Client: I am studying an antibody Fv designed against the HTH-type transcriptional regulator ImmR from Bacillota.

The target sequence is: MYKRIRDLREDRDLTQKNMGEILNCSQRIYSNYECGDVDIPTQILIKLAEFHNTSVDYLLDLTDDKRPYSRKRNSST

The starting design is: VH: QVQLVQSGAEVKKPGASVKVSCKAFGYIFESHNIHWVRQAPGQGLEWVGWIRPSSGKTNYAQKFQGRVTMTRDTSISTAYMELSRLRSDDTAVYYCARRGDDDTGLAIWGQGTMVTVSS VL: DIQMTQSPSSVSASVGDRVTIACRASESILFLLNWYQQRPGKAPQLLIYAASDLQSGVPSRFSGSGSGTDFTLTINSLQPEDFATYYCQQSYRNPWTFGGGTKLEIK

Computed backbone of the complex, before any changes:
């Protein structure tokens, strides 16, 4: 159960359908990620951290610091 | 039927405070943020902020920071917006609204509360 | 804050006309753009959400398009009840912001 991921979405007052469209997955799949019914793929965690401007550690409740870490310049890999 | 019902019109003097209520019907009050939007006479819509009723968390537009307080009472499914140190340019209709269940937009609006600030 | 710019600020049109209203965001808001109709003395009503999705009960003569920064509301075959003010609004991030509005008047 990922309360922070839910809280970040609700702070923007976005639907789970919106998140599916942003993440290029179905609403049902996104709901399963948010509820913890299915493990979140690493790429989805990266996209969530980017979208919410925070760290993966914050998303996973491993820190209370919302600030994102400095990000490397995007290189096509 | 999902509905938001607001308190009646208010007339206030500059420097006073006003508290507008917004009572929710037909849904679980804690399931949606309540947004507040105002409109001065003949003017456009201006977002004031939101409250999340489940936690009481708020987010205010910078313009209102320090003058607005949004609260709620979950036992009576009611949200409140209080605006202090009123000025004549706070004269407006104040709406509460919530988003639709699967929408990104504000699908449900209260009827509006006229607040008039005059000396 | 994300600035929302609507154009035109007003338009005169006749029943049966086609009208197009533009909305531009100062930065990408993806598809998170909503359109509202407001008749005088009434609360706003949601017409379009997520740039192009029609709210329940809204006539099919209304349509929305666009993504990123540039969005359009189109009204086909205007009806007497369509003479109102229209607002765009982004729900991408806090603070939520509205366009300045477009007043649609009968010619």
């Amino acid at each position: 159960m990922y309360k922070r991921i839910r809280d970040l979405r609700e702070d923007r007052d976005l639907t789970q359908k919106n998140m599916g469209e942003i993440l290029n997955c179905s609403q049902r799949i996104y709901s399963n990620y948010e509820c913890g019914d299915v493990d979140i793929p690493t790429q989805i965690l990266i996209k969530l951290a980017e979208f919410h401007n925070t760290s993966v550690d914050y998303l996973l409740d491993l820190t209370d610091d919302k600030r994102p870490y400095s990000r490397k310049r995007n290189s096509s890999t | 039927q999902v509905q938001l019902v607001q308190s009646g019109a208010e007339v206030k003097k500059p420097g006073a405070s006003v508290k507008v209520s917004c009572k929710a019907f037909g849904y679980i009050f804690e399931s949606h943020n309540i947004h507040w939007v105002r409109q001065a006479p003949g003017q456009g819509l201006e977002w004031v902020g939101w409250i999340r009723p489940s936690s009481g968390k708020t987010n205010y537009a910078q313009k209102f920071q320090g003058r607005v307080t949004m609260t709620r009472d979950t036992s009576i499914s009611t949200a409140y917006m209080e605006l202090s140190r009123l000025r004549s340019d706070d004269t407006a209709v104040y709406y509460c609204a919530r988003r639709g269940d699967d929408d990104t937009g504000l699908a449900i609006w209260g009827q509006g509360t006229m607040v008039t600030v005059s000396s | 804050d994300i600035q929302m710019t609507q154009s035109p600020s007003s338009v005169s049109a006749s029943v049966g006309d086609r009208v197009t209203i533009a909305c531009r965001a100062s930065e990408s808001i993806l598809f998170l753009l909503n359109w509202y109709q407001q008749r005088p003395g009434k609360a706003p009503q949601l017409l379009i959400y997520a740039a192009s999705d029609l709210q329940s009960g809204v006539p099919s003569r209304f349509s929305g398009s666009g993504s990123g920064t540039d969005f359009t509301l189109t009204i086909n075959s205007l009806q007497p009840e369509d003479f109102a003010t229209y607002y765009c609004q982004q729900s991408y991030r806090n603070p939520w912001t509205f366009g300045g509005g477009t007043k649609l008047e009968i010619k």

How does it sit?

Consultant: All structures and outcomes here are computed predictions, not measurements. Numbering runs sequentially along each chain, and antibody residues carry VH or VL.

VH surrounds an acidic patch on the target. VH Arg52 and Lys57 form salt bridges with Asp11, which also meets VH Trp50 and VL Asn94. In the adjoining target loop, Asp13 contacts VH Asn33, His35 and Arg99, plus VL Trp96. VL Leu30, Phe31, Leu32 and Tyr92 cover a hydrophobic patch of target Leu14, Ile22 and Phe51.

Each candidate is compared with the parent sequence, the best design so far.

Client: What does VH N33R + VL W96Y do?

Consultant: Predicted affinity falls. Both original residues rest against target Asp13, but the candidate cannot be placed reliably, so neither substitution can be singled out.

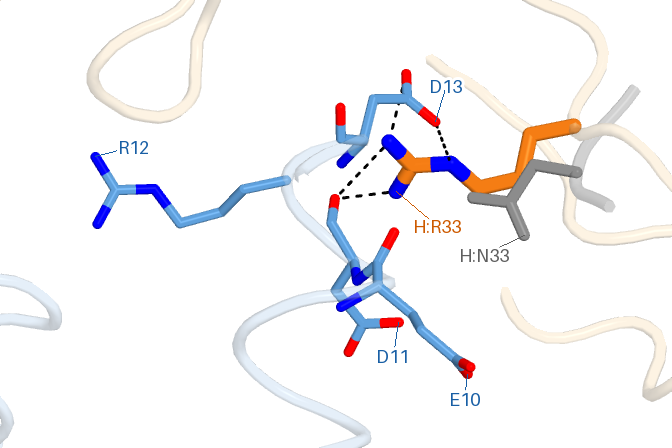
VH N33R beside target Glu10, Asp11, Arg12 and Asp13, with the old side chain gray, the new one orange and target residues blue. These views use one predicted model apiece and draw its polar contacts as dashes; a bond that most other predictions lack is treated as absent in the text.

Client: And VH D101N + VL L32S?

Consultant: It is far inferior by the score. VH Asp101 only grazes target Thr15, whereas VL Leu32 lies against target Leu14. A small polar serine may forfeit that hydrophobic contact, though the new arrangement is uncertain and either substitution could contribute.

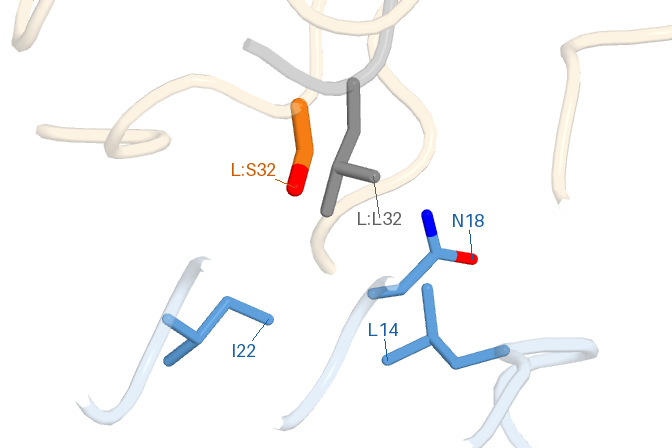
VL L32S with target Leu14, Asn18 and Ile22.

Client: What about VL L32H alone?

Consultant: Predicted affinity falls sharply. No dependable binding geometry emerges, but this isolates the position. I infer that target Leu14 suits an aliphatic neighbour better than a polar ring.

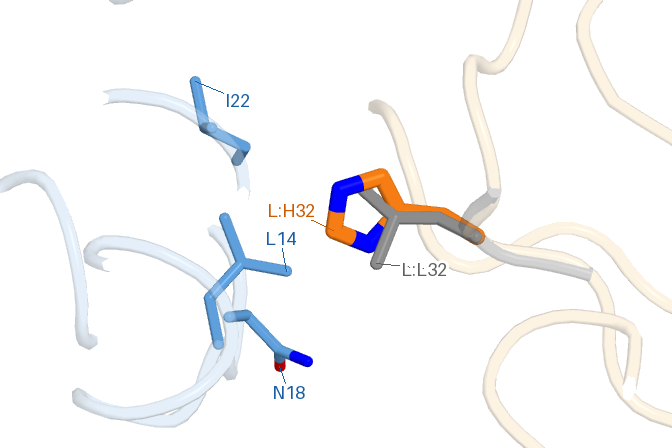
VL L32H laid onto the parent's pose, with target Leu14, Asn18 and Ile22.

Client: How does VL F31G fare?

Consultant: It is predicted to be deleterious. The parent's ring covers target Glu21 and Ile22. Glycine removes that surface and may loosen CDR-L1, although the candidate's contacts are unresolved.

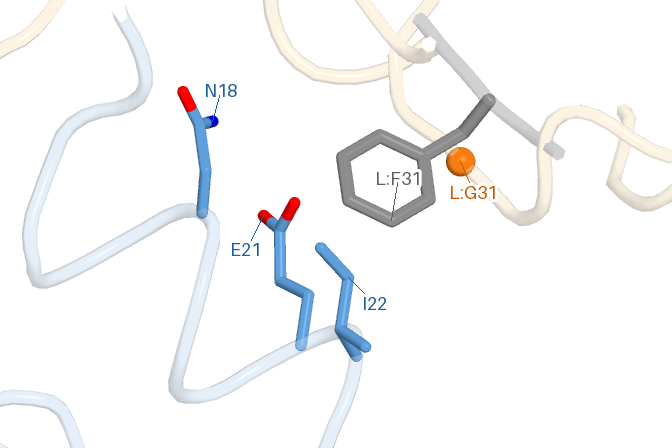
VL F31G with target Asn18, Glu21 and Ile22.

Client: What happens with VH D101L + VL L32V?

Consultant: The pair is inferior by the score. Valine is hydrophobic but shorter than leucine, so it may reach target Leu14 less well. Without a trustworthy placement, I cannot exclude a cost from replacing the aspartate near target Thr15.

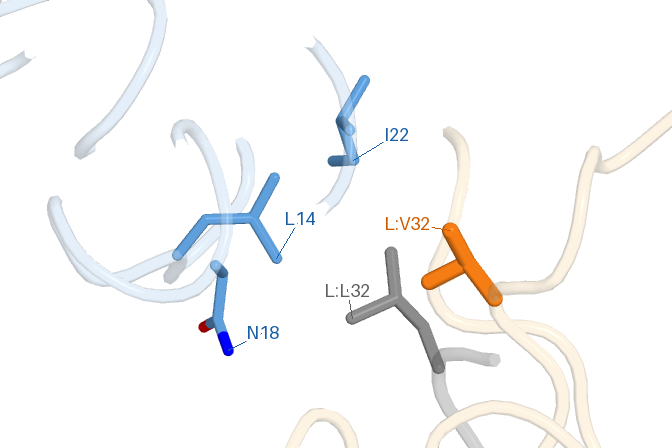
VL L32V with target Leu14, Asn18 and Ile22.

Client: And VH R99N?

Consultant: It is predicted to be neutral, so the parent sequence stays. Arginine makes a salt bridge to target Asp13, hydrogen-bonds to its backbone and contacts target Thr15. Asparagine merely brushes Asp13. A new contact between VH Thr104 and target Leu14 may offset the loss.

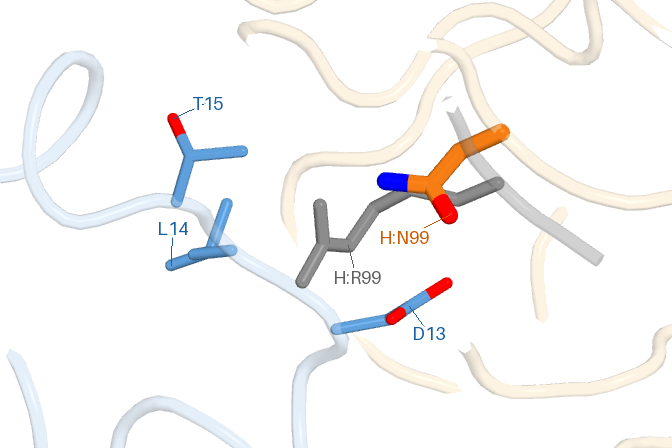
VH R99N with target Asp13, Leu14 and Thr15.

Client: What does VL F31K give?

Consultant: Predicted affinity falls. Lysine could in principle pair with target Glu21, but no reliable model supports that. As with glycine, losing the ring's contact with target Glu21 and Ile22 is a plausible cause.

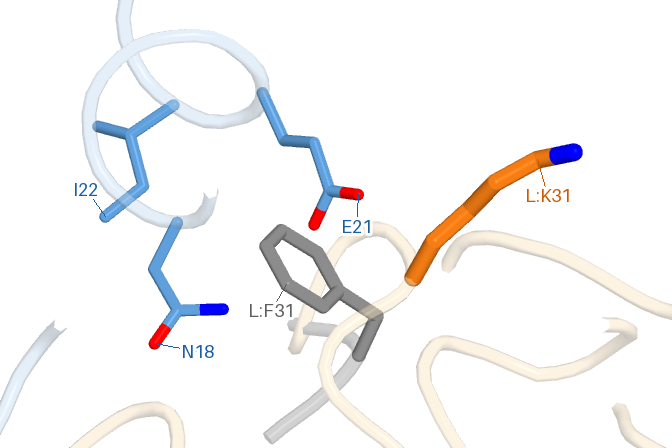
VL F31K with target Asn18, Glu21 and Ile22.

Client: How about VL S91L?

Consultant: This is inferior by the score. The serine lightly touches target Arg12 and Leu14. Leucine may crowd that space, but where it would sit is unclear.

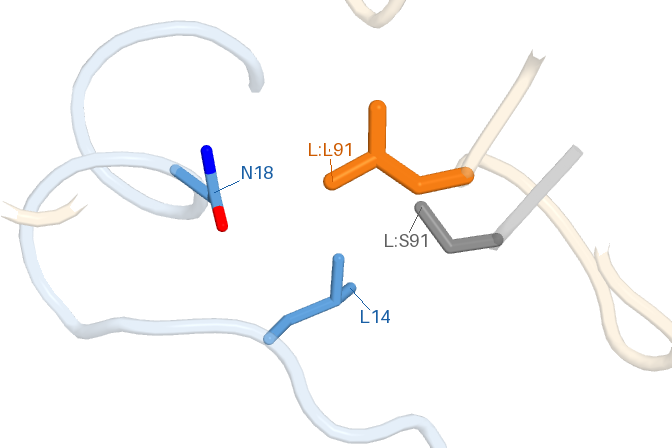
VL S91L with target Leu14 and Asn18.

Client: And VL W96P?

Consultant: Predicted affinity is about unchanged, and the substitution is not kept. Tryptophan's contact with target Asp13 disappears, and proline finds no lasting partner. VH Arg52 gains a salt bridge to target Glu10, which may compensate.

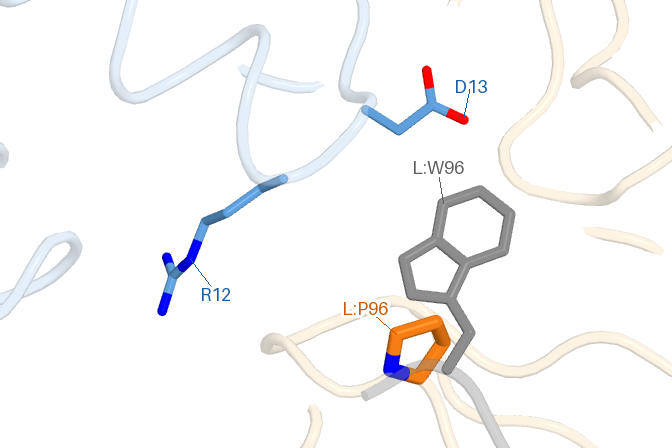
VL W96P with target Arg12 and Asp13.

Client: What comes of VH T104S?

Consultant: Predicted affinity rises, and this becomes the parent sequence. Both threonine and serine only skim target Asn18, so local contacts do not explain the gain. Elsewhere, VH Arg52 acquires a salt bridge to target Glu10, possibly an indirect effect of removing a methyl group from CDR-H3.

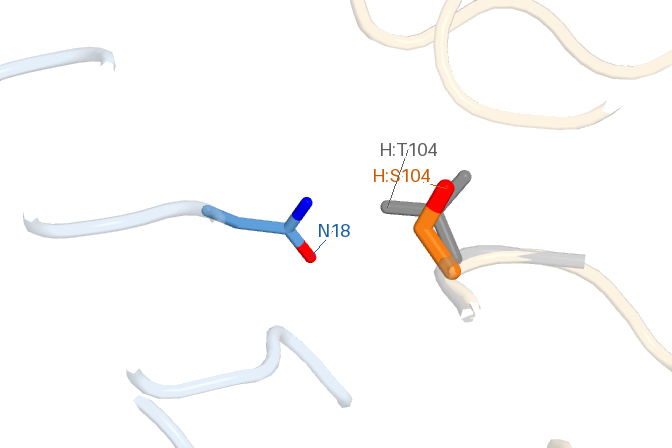
VH T104S with target Asn18.

Client: What about VL W96Y on that parent?

Consultant: It is superior by the score and is carried forward. Where tryptophan leans on target Asp13, tyrosine hydrogen-bonds to the backbone of target Arg12. Its hydroxyl plausibly suits this polar end of the helix. That casts suspicion on VH N33R in the earlier pair, although the parent sequence differs.

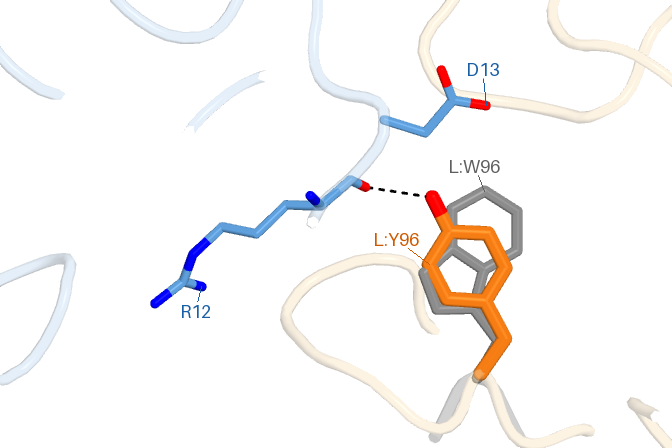
VL W96Y with target Arg12 and Asp13.

Client: And VH R52S + VL Y96L?

Consultant: Together they are predicted to be strongly deleterious. Neither new side chain holds a consistent target contact. The arginine's salt bridges to target Glu10 and Asp11 vanish, along with its hydrogen bond to the Glu10 backbone and the tyrosine's to the Arg12 backbone.

VH Asn33 and Trp50 also lose bonds to the target backbone, and VH Arg99 leaves target Thr15, although VH Asn33 gains a bond to target Asp13. The polar network seems to weaken broadly, with each substitution's share unknown.

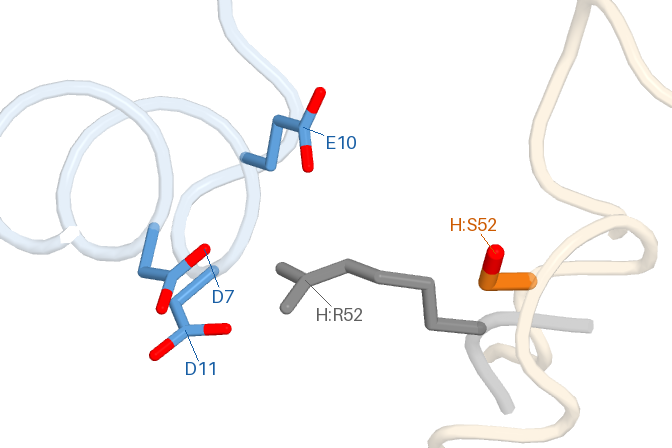
VH R52S with target Asp7, Glu10 and Asp11.

Client: How does VH H32F + VH N33L compare?

Consultant: The pair is predicted to be beneficial and joins the parent sequence. Neither residue at VH 32 engages the target steadily. Leucine keeps asparagine's contact with target Asp13 but gives up its hydrogen bond to the target Glu10 backbone. VH Arg52 also loses its Glu10 salt bridge, and VH Arg99 its bond to the Asp13 backbone. These contacts do not explain the gain. Better packing within CDR-H1 is conceivable, but neither substitution earns the credit alone.

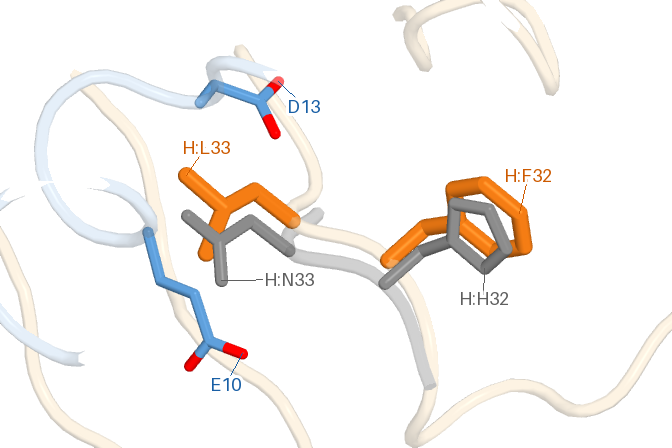
VH H32F + VH N33L with target Glu10 and Asp13.

Client: What does VH D101E do?

Consultant: It is about level by the score, so the aspartate stays. Glutamate keeps the charge and adds length, yet likewise only grazes target Thr15.

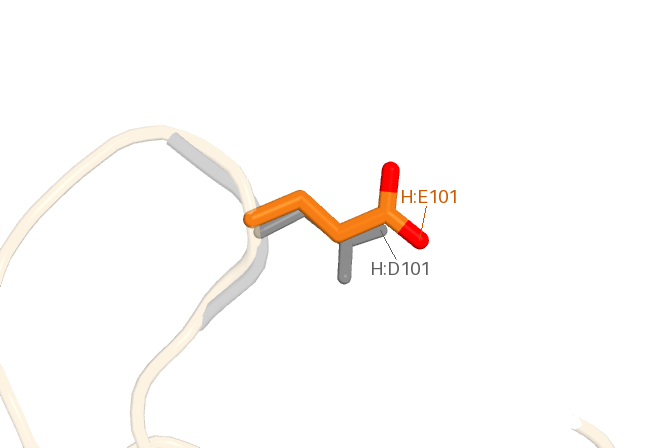
VH D101E, with no target residue close enough to be drawn.

Client: And VH L33I + VL L30R?

Consultant: Predicted affinity falls. Isoleucine still meets target Asp13, while arginine keeps leucine's contact with target Ile22 and adds target Phe51. Charge beside those hydrophobic residues may be costly, or isoleucine's branching may fit poorly. The contacts alone do not settle it.

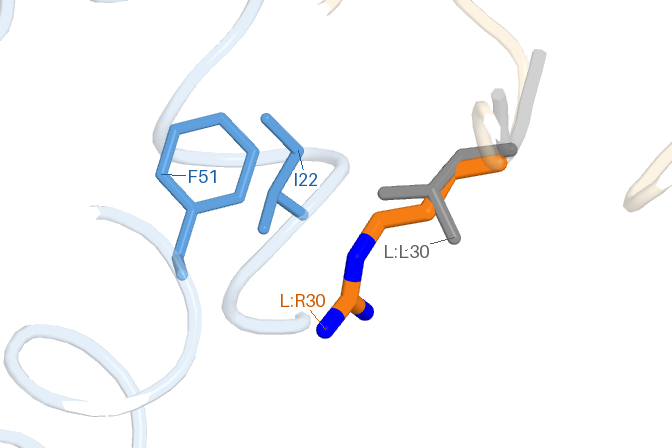
VL L30R with target Ile22 and Phe51.

Client: Which design is best overall?

Consultant: The one carrying VH H32F + VH N33L + VH T104S + VL W96Y. It is far superior to the start by the score, and its interface is modelled with confidence.

Its sequence is: VH: QVQLVQSGAEVKKPGASVKVSCKAFGYIFESFLIHWVRQAPGQGLEWVGWIRPSSGKTNYAQKFQGRVTMTRDTSISTAYMELSRLRSDDTAVYYCARRGDDDSGLAIWGQGTMVTVSS VL: DIQMTQSPSSVSASVGDRVTIACRASESILFLLNWYQQRPGKAPQLLIYAASDLQSGVPSRFSGSGSGTDFTLTINSLQPEDFATYYCQQSYRNPYTFGGGTKLEIK

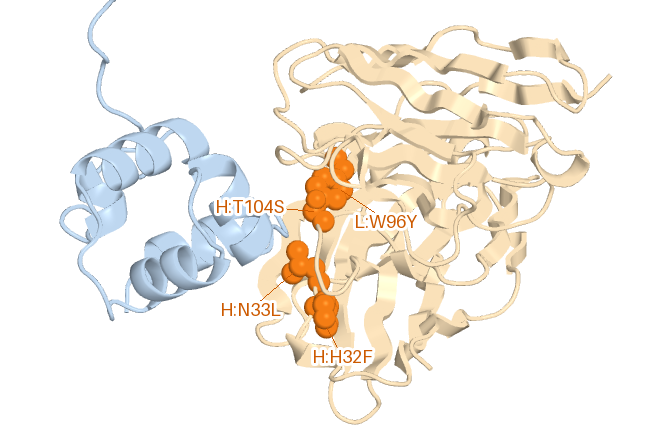
The whole final complex, with the target pale blue, the binder pale orange and side chains that differ from the start as orange spheres.

Client: What does this target want from a binder?

Consultant: The predictions favor positive charges and hydrogen-bonding groups around the acidic patch. VH Arg52, Lys57 and Trp50 hold target Asp11, while VH His35 and Arg99 hold target Asp13, though asparagine is tolerated at VH 99. VL Asn94 and Tyr96 bond to the target backbone. Several of these roles rest on modelled contacts alone.

Over the hydrophobic patch, they favor nonpolar surfaces, most clearly VL Leu32 against target Leu14 and VL Phe31 against target Ile22, with VL Leu30 and Tyr92 completing the cover. They also prefer serine at VH 104, and VH Phe32 and Leu33 as a pair.

They argue against polar residues at VL 32, losing the ring at VL 31 and bulk at VL 91. Less certainly, since the evidence comes from pairs, they discourage putting arginine at VH 33 or VL 30, and removing VH Arg52 together with VL Tyr96.